Nanobody design against a Chloroflexota peptidase A2 domain-containing protein

The target is a peptidase A2 domain-containing protein from Chloroflexota, possibly a single domain of it.

Target sequence: MAVLTFTYDESFDPAMPVVELQLAALETGITSKTIKAMVDSGSDGSMMPIDALEEVGALSVGTAVMSGIWGNRQRVNIYYLSVRIGEHMIRGVRVAGIPTGMDALVGRNLLNQIVMTLNGPANSLEIPMDGLL

Starting nanobody, numbered sequentially along the chain: QVQLVESGGGSVQPGGSLRLSCVVSGYIFSIRAVGWFRQVPGKGLEWVSGIYLRPSLTYYADSVKGRFTISQDNAKNTVYLQMNSLKPEDTAMYYCAAATSYYITSNLKTYWGKGTQVTVSS

Predicted complex (target, then binder):
């Protein structure tokens, strides 16, 4: 069985599990550049950079208000699209658009659709790929 | 461990200016945002201004917009608060705070300095 692996991001203390992914438009399959996203099972939702959302032609399906860390309120667009991790296509992922350059994040609305292993001693996140055999 | 040290406080007459500095040290690569807060005697803690470090985006409380400017010098790991047109109601203990996230997440950590006093009086 092939295993897709991602090294934790050591700019965090302790180091942060991450994945590399692409966004995909629901109907076209146009994919974005590769995005590094923090893996956060404590978050119910996912956040992606606006430039990648525009690259795939994603359309906003609504808005929400997010509080920044200082309580400053920000209106953000909400998008509904697919996410590719390796050969996995995860459909129906709701994401908030965040400014380009901020840390992308995948929460439980994506993570609950995959099997992954956090291998802390190896600083590695591991995702089994479909074997089909 | 992250440490923050504020400086630049002092006494000034109304209409005067001060520049506060916040030097961030230790495990600084995890820091995503720095903000300034103040505590006026007899009142609670009030947010003043904040900066996201990458990309550099700045935010201000309505009470200081147009008078205060937050900035960063990445080579010195320092965030500044330029305070112009100071008023007696700006008198407070000013604290810098650093955060490991742009938004509230389960991985959020915050670090606080000890504060620097600003006094505006005639």
């Amino acid at each position: 069985m092939a295993v897709l692996t991602f090294t934790y991001d050591e700019s965090f203390d302790p180091a942060m599990p991450v994945v590399e992914l692409q966004l995909a438009a629901l109907e076209t399959g146009i994919t974005s550049k590769t995005i590094k996203a923090m893996v956060d099972s404590g978050s119910d939702g996912s956040m992606m950079p606006i430039d990648a959302l525009e690259e795939v032609g994603a359309l906003s399906v609504g808005t929400a208000v997010m509080s920044g860390i200082w309580g400053n309120r920000q209106r953000v667009n909400i998008y509904y699209l697919s996410v590719r991790i390796g050969e996995h296509m995860i459909r129906g992922v709701r994401v908030a658009g965040i400014p380009t350059g901020m840390d992308a994040l995948v929460g439980r609305n994506l993570l609950n659709q995959i099997v992954m292993t956090l291998n802390g001693p190896a600083n590695s996140l591991e995702i089994p790929m479909d074997g089909l055999l | 461990q992250v440490q923050l040290v504020e400086s630049g406080g002092g006494s000034v007459q109304p209409g005067g200016s001060l520049r506060l500095s916040c030097v961030v040290s230790g495990y600084i690569f995890s820091i995503r945002a720095v903000g300034w807060f103040r505590q006026v005697p007899g009142k609670g803690l009030e947010w003043v201004s904040g900066i996201y470090l990458r990309p550099s985006l700045t935010y201000y409380a309505d009470s200081v917009k147009g008078r205060f400017t937050i900035s960063q010098d990445n080579a010195k790991n320092t965030v500044y608060l330029q305070m112009n047109s100071l008023k007696p109601e700006d008198t407070a203990m000013y604290y810098c705070a650093a955060a490991t996230s742009y938004y509230i997440t389960s991985n959020l950590k915050t670090y606080w300095g000890k504060g620097t006093q600003v006094t505006v009086s005639s």

All structures and outcomes here are computed rather than measured, so any statement about binding is a prediction from scoring a modelled interface.

1. Y27V+I51V ranks about level with the starting design, which remains the parent. The replacements trade a CDR1 aromatic ring for a small branched side chain and shorten a CDR2 residue by one carbon. Neither design docks convincingly, so the tie says little about what these positions prefer.

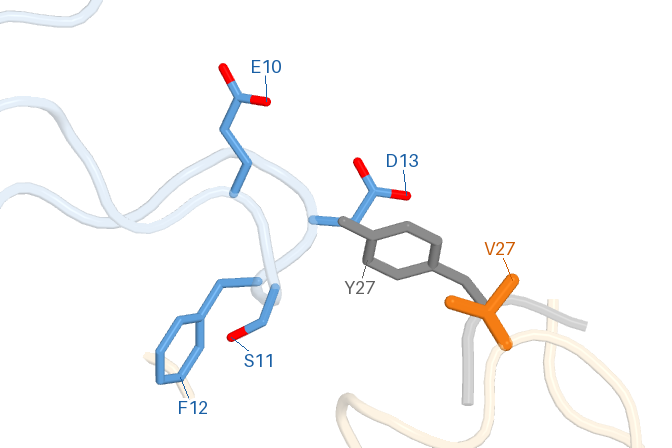
Y27V is shown with target Glu10, Ser11, Phe12 and Asp13, with the old side chain gray, the new one orange and target residues blue. The close-ups each come from a single predicted structure, whose polar contacts are dashed; some don't hold up in repeat predictions, and the text doesn't count them.

2. Y52Q+Y59T is a poorer predicted binder than the parent. Two CDR2 tyrosines become smaller polar residues that can still hydrogen bond but offer less surface to bury. That loss may matter, though there is no dependable pose in which to check it.

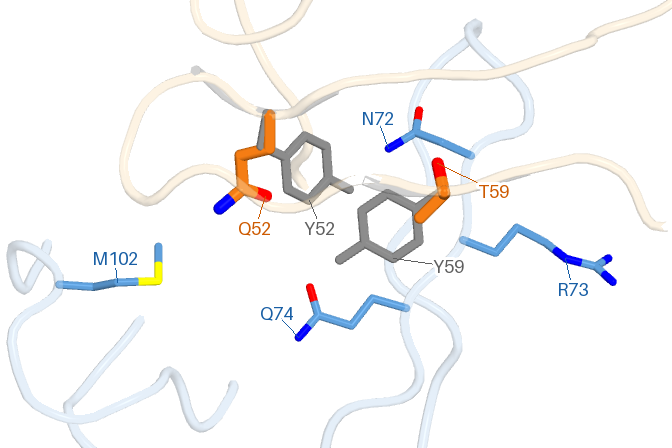
Y52Q+Y59T is shown with target Asn72, Arg73, Gln74 and Met102, the old binder laid onto the new pose.

3. With R32F+Y102N, predicted affinity is lower. CDR1 exchanges a positive charge for a hydrophobic ring, while CDR3 exchanges a ring for a short amide. The binder's placement is uncertain before and after, and the two effects cannot be separated.

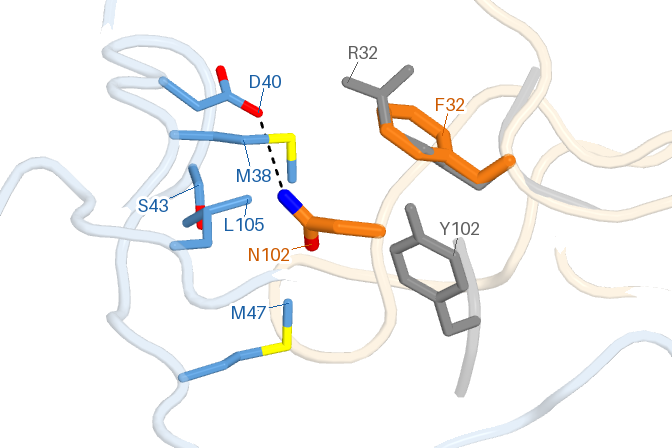
R32F+Y102N is shown with target Met38, Asp40, Met47 and Leu105, the old binder laid onto the new pose.

4. S101A+Y102R ranks lower than the parent. It removes a hydroxyl from CDR3 and puts a flexible cation in place of the neighboring tyrosine. Both mutants so far that replace binder Tyr102 lose ground, hinting that it is useful, but neither changes it alone or gives trustworthy contacts.

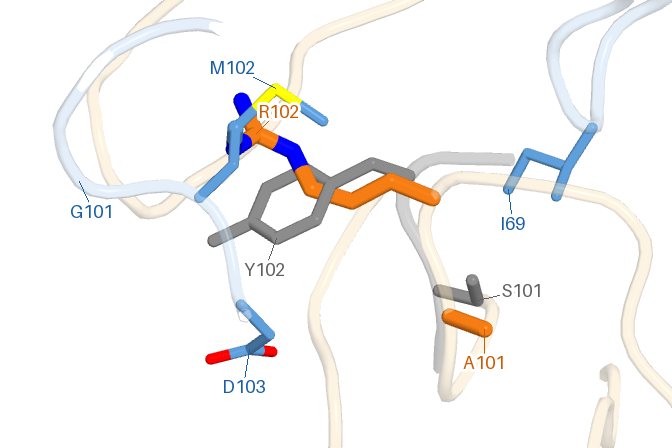
S101A+Y102R is shown with target Ile69, Gly101, Met102 and Asp103.

5. T105V+N107M is inferior by the score. Both replacements make CDR3 greasier, swapping a hydroxyl for a methyl and an amide for a longer thioether. The added hydrophobicity does not settle the binder onto the target, so contacts cannot explain the drop.

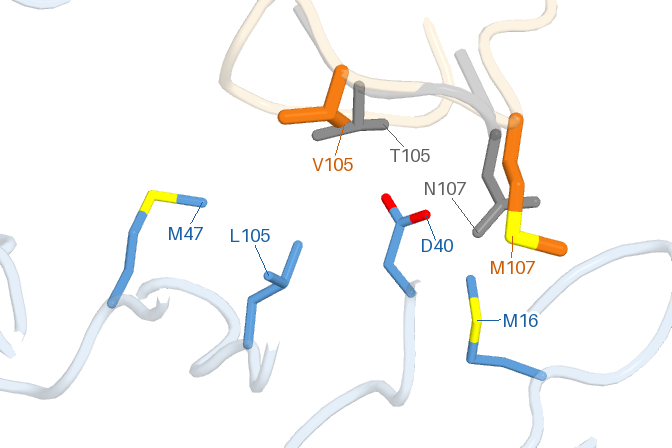
T105V+N107M is shown with target Met16, Asp40, Met47 and Leu105.

6. I51Y+A99F+S106W has lower predicted affinity. It adds one aromatic side chain to CDR2 and two to CDR3, the latter replacing very small residues. Crowding of the loops is plausible, but remains a guess while the docking is unresolved.

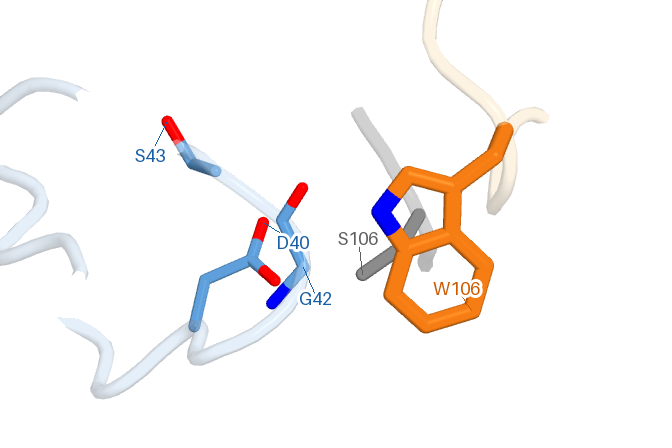
S106W is shown with target Asp40, Gly42 and Ser43.

7. F29Y+L57I leaves predicted affinity about the same and is not kept. These are conservative replacements, adding a hydroxyl to a CDR1 ring and moving a branch point in CDR2. The binder still has no well-defined position on the target.

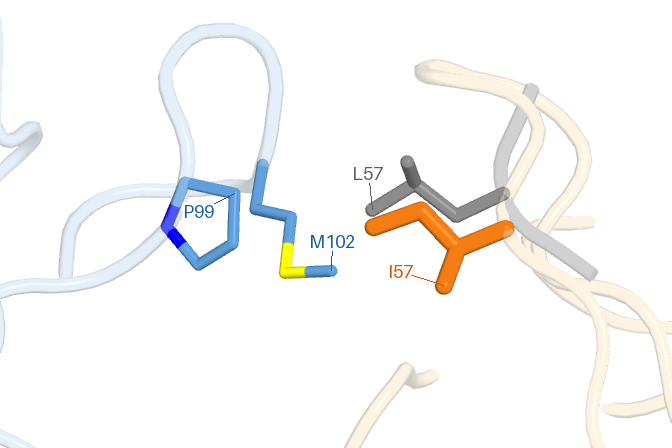
L57I is shown with target Pro99 and Met102.

8. V34I+Y52E+N107R makes a poorer predicted binder. CDR1 gains a little bulk, CDR2 loses a ring in favor of an acid, and CDR3 gains a positive charge. Charges are costly to bury without partners, but the model is too uncertain to show whether that happens here.

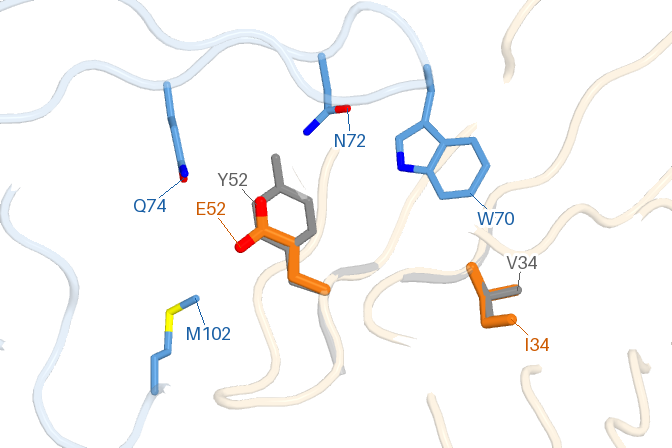
V34I+Y52E is shown with target Trp70, Asn72, Gln74 and Met102, the old binder laid onto the new pose.

9. F29Y+K109R roughly ties with the parent, which is still the starting design. The extra CDR1 hydroxyl now comes with a CDR3 replacement that preserves positive charge. The chemistry changes little, and no reliable binding mode emerges.

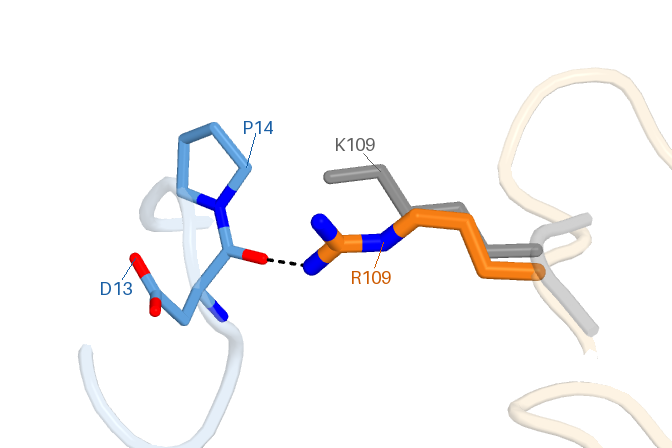
K109R is shown with target Asp13 and Pro14.

10. Y27F+F29Y ranks higher and becomes the parent. In effect, a hydroxyl moves from one CDR1 ring to another, and the binder now takes up a credible pose. Its Phe27 rests against target Ser11 and Asp13, and its Tyr29 also meets Ser11, so both rings lie along a polar loop. F29Y brought no gain in its earlier pairings, which suggests that Y27F or the combination matters, although Y27F is not tested alone.

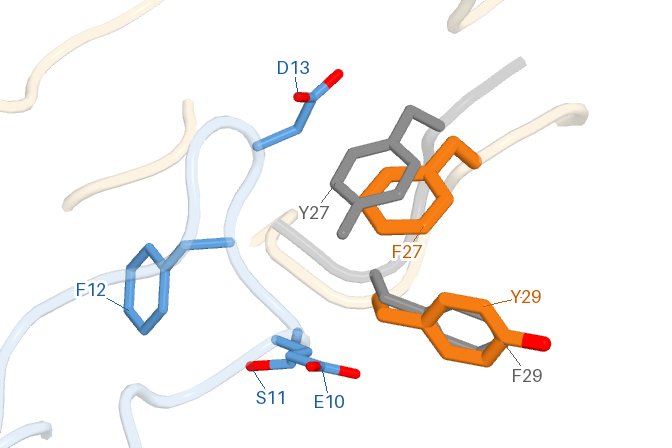
Y27F+F29Y is shown with target Glu10, Ser11, Phe12 and Asp13.

11. S56G+I104V is inferior to the new parent by the score. In the parent, CDR2 Ser56 has no consistent target contact, and CDR3 Ile104 only grazes target Ser67, Gly68 and Ile69. The mutant can no longer be placed reliably. Glycine may loosen CDR2, or valine may fall short of that target segment, but such light contacts do not settle the cause.

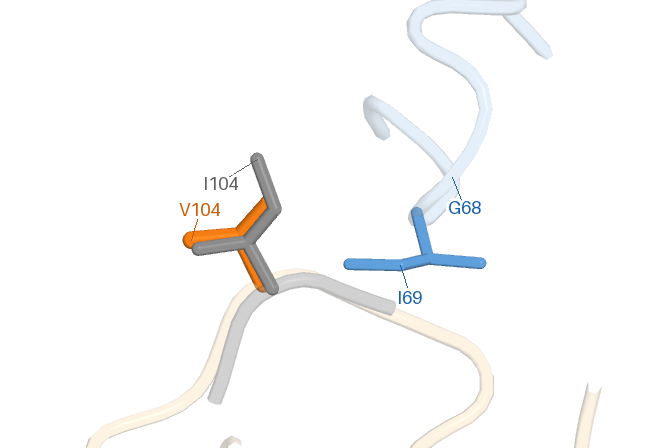
I104V is shown with target Gly68 and Ile69.

12. For R32P+Y102W, predicted affinity is lower. The parent's CDR1 Arg32 forms a salt bridge with target Asp103. Its CDR3 Tyr102 lies against target Met102 and Asp103 and makes a backbone-to-backbone hydrogen bond with target Ile69. Proline removes the charge and constrains the loop, while tryptophan needs more room than tyrosine. Either could explain why the mutant loses its defined pose.

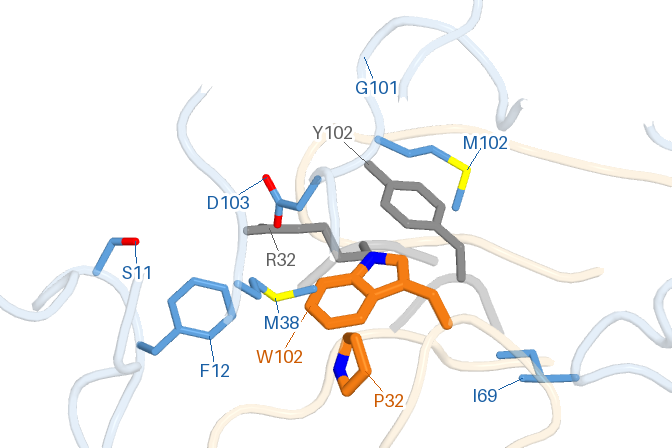
R32P+Y102W is shown with target residues including Ser11, Phe12, Ile69, Met102 and Asp103.

13. Y52F+P55V+A97Y is a better predicted binder, and all three replacements carry forward. In CDR2, Tyr52 had hydrogen bonded to target Gln74 and touched Met102; Phe52 keeps Met102 and adds target Ile69 and Trp70. Binder Val55 retains proline's contacts with target Gly101 and Met102, but not Thr100. At the base of CDR3, Ala97 had scarcely reached target Trp70, whereas Tyr97 sits against it and hydrogen bonds to the Ile69 backbone. Elsewhere, binder Ile104 settles onto target Ser67 and Gly68, binder Tyr59 leaves target Gln74, and binder Ser30 leaves target Phe12. Fuller burial of the hydrophobic Ile69 and Trp70 probably outweighs those losses, though no single replacement can take the credit.

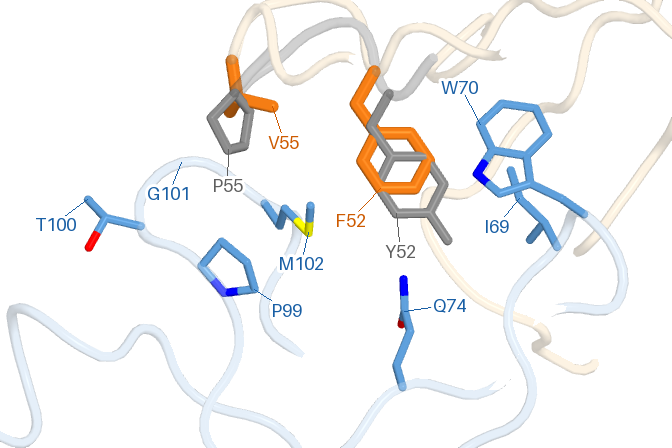
Y52F+P55V is shown with target residues including Ile69, Trp70, Gln74, Gly101 and Met102.

14. A33Y+V34M+S106R ranks far lower. In the parent's CDR1, Ala33 sits against target Trp70 and Val34 brushes it, while CDR3 Ser106 hydrogen bonds to target Asp40. All three side chains grow, and the docking becomes unreliable. Arginine could in principle pair with the aspartate, but it may be too long for a site that serine already reaches, and the larger CDR1 residues may crowd the tryptophan.

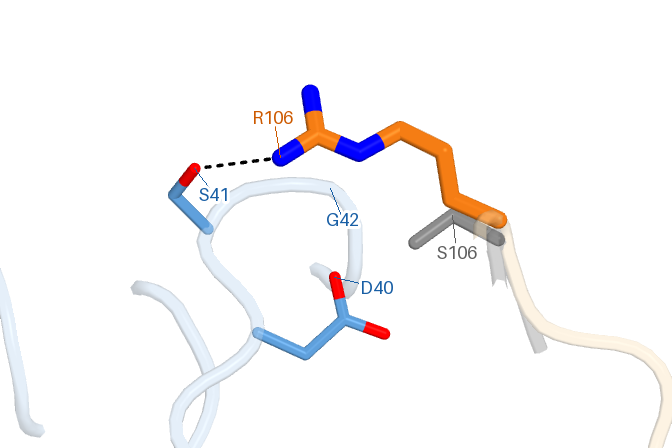
S106R is shown with target Asp40, Ser41 and Gly42.

15. F27K+V55L has far higher predicted affinity and becomes the parent. Binder Phe27 had spread across target Ser11, Phe12 and Asp13; Lys27 contacts just Asp13 and forms a salt bridge with it. Binder Leu55 meets target Gly101 and Met102 as valine did, perhaps fitting more closely with its longer reach. Binder Tyr29 gains target Asp13, and binder Arg32 gains target Phe12 while giving up its packing against Asp103, though that salt bridge stays. Binder Leu57 loses target Pro99. Matching a cation to the acidic loop is an appealing explanation, but the leucine may contribute too.

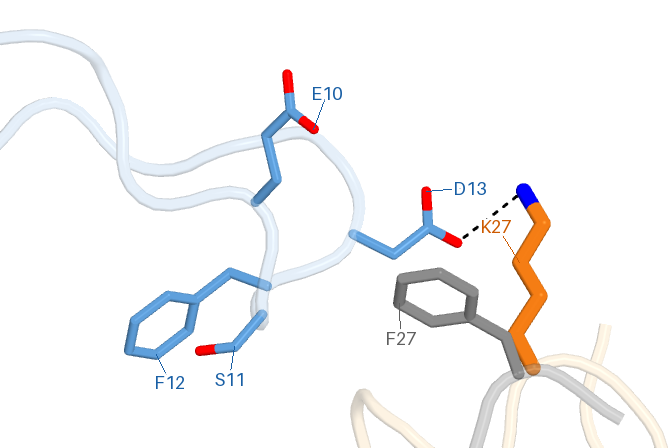
F27K is shown with target Glu10, Ser11, Phe12 and Asp13.

16. R32Q+G35P+I104L is a much poorer predicted binder. The parent's Arg32 links two target loops, hydrogen bonding to Ser11, leaning on Phe12 and pairing with Asp103. Glutamine cannot supply that charge. Proline may distort the backbone where binder Gly35 skims target Trp70, and leucine reshapes the CDR3 side chain that covers target Ser67, Gly68 and Ile69. The mutant has no convincing pose to distinguish these possibilities.

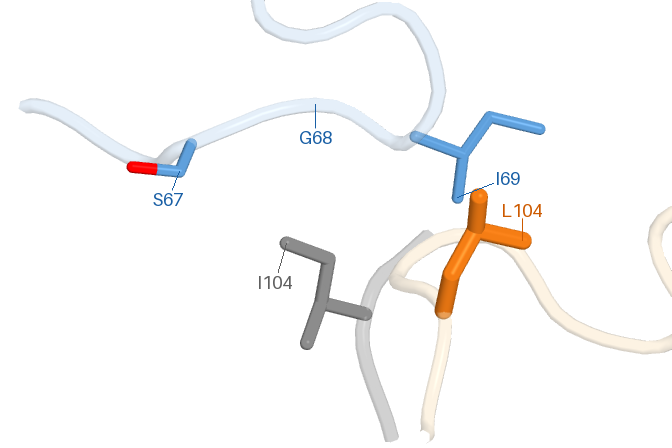
I104L is shown with target Ser67, Gly68 and Ile69, the mutant laid onto the parent's pose.

17. Y29R+R32K+A33T is far inferior by the score. CDR1 loses the ring that lies on target Ser11 and Asp13, and a branched threonine replaces the alanine beside target Trp70. Lysine keeps the charge at binder position 32 but lacks arginine's flat, multiply hydrogen-bonding tip. The binding mode becomes uncertain, suggesting that extra positive charge near the acidic loop cannot make up for altered shape.

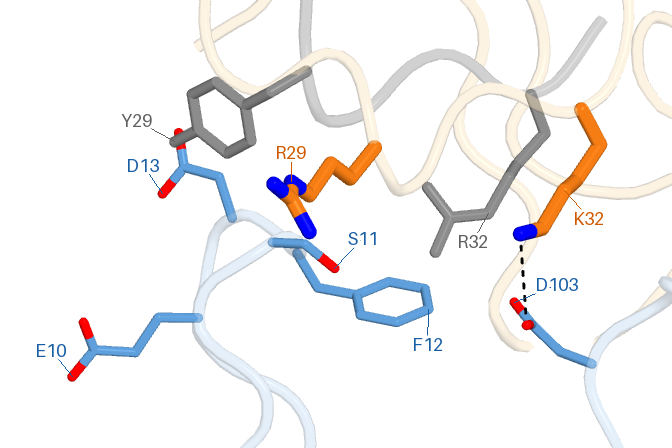
Y29R+R32K is shown with target Glu10, Ser11, Phe12, Asp13 and Asp103.

18. G35A+L55Y ranks much lower, so the parent stays. Alanine adds a methyl where binder Gly35 lightly meets target Trp70, and tyrosine puts a rigid ring where binder Leu55 fits against target Gly101 and Met102. The mutant cannot be docked with confidence. Either site may lack room, and both mutants that replace Gly35 fare badly, although neither isolates it.

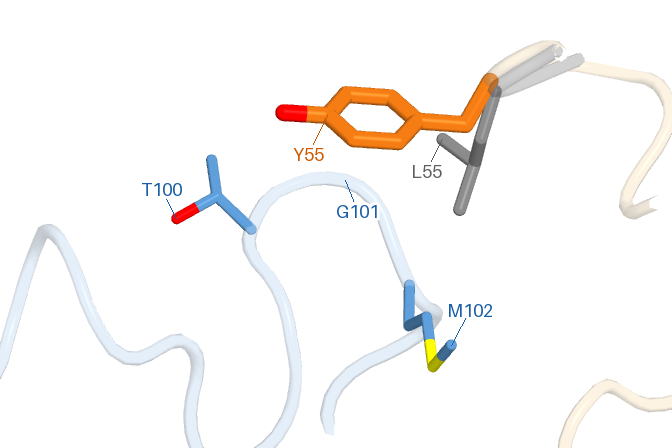
L55Y is shown with target Thr100, Gly101 and Met102, the mutant laid onto the parent's pose.

The best design overall is mutant 15, which carries Y27K+F29Y+Y52F+P55L+A97Y relative to the start. Its predicted affinity is far higher than the starting design's, and its interface is modelled with moderate confidence.

Final sequence: QVQLVESGGGSVQPGGSLRLSCVVSGKIYSIRAVGWFRQVPGKGLEWVSGIFLRLSLTYYADSVKGRFTISQDNAKNTVYLQMNSLKPEDTAMYYCYAATSYYITSNLKTYWGKGTQVTVSS

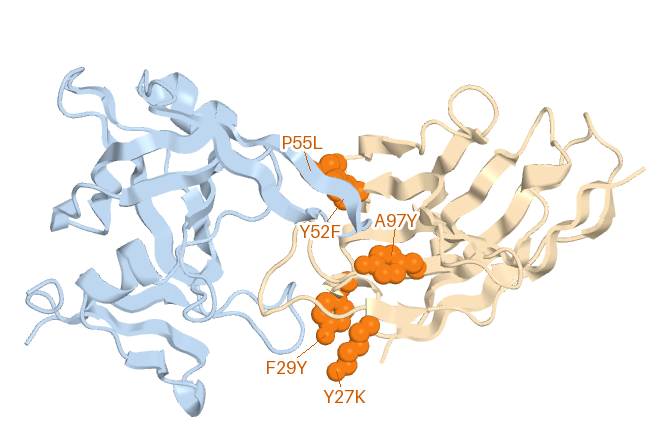
The whole final complex is shown with the target pale blue, the binder pale orange and side chains that differ from the start as orange spheres.

The predictions favor a binder that surrounds target Ile69 and Trp70 with hydrophobic side chains. Binder Phe52, Tyr97, Ala33 and the framework residues Phe37 and Trp47 gather around the tryptophan, while binder Ile104 and Leu108 cover the isoleucine, whose backbone hydrogen bonds to Tyr97. Target Met102 is met by an aliphatic residue at binder position 55 and rings at 52, 102 and 103. Binder Tyr103, never varied here, also reaches target Met47, Met66, Ile98 and Leu105.

Around this core, the models prefer well-placed polar partners: binder Lys27 for target Asp13, binder Tyr29 along target Ser11 and Asp13, binder Arg32 for target Ser11 and Asp103, and a small hydrogen-bonding residue at binder position 106 for target Asp40.

They disfavor added bulk at binder positions 33 to 35 and 106, tyrosine at 55, and replacement of binder Arg32, Tyr102 or Ile104, even with similar residues. Each of these warnings comes from mutants with several replacements, so treat them as likely risks rather than rules for any one position.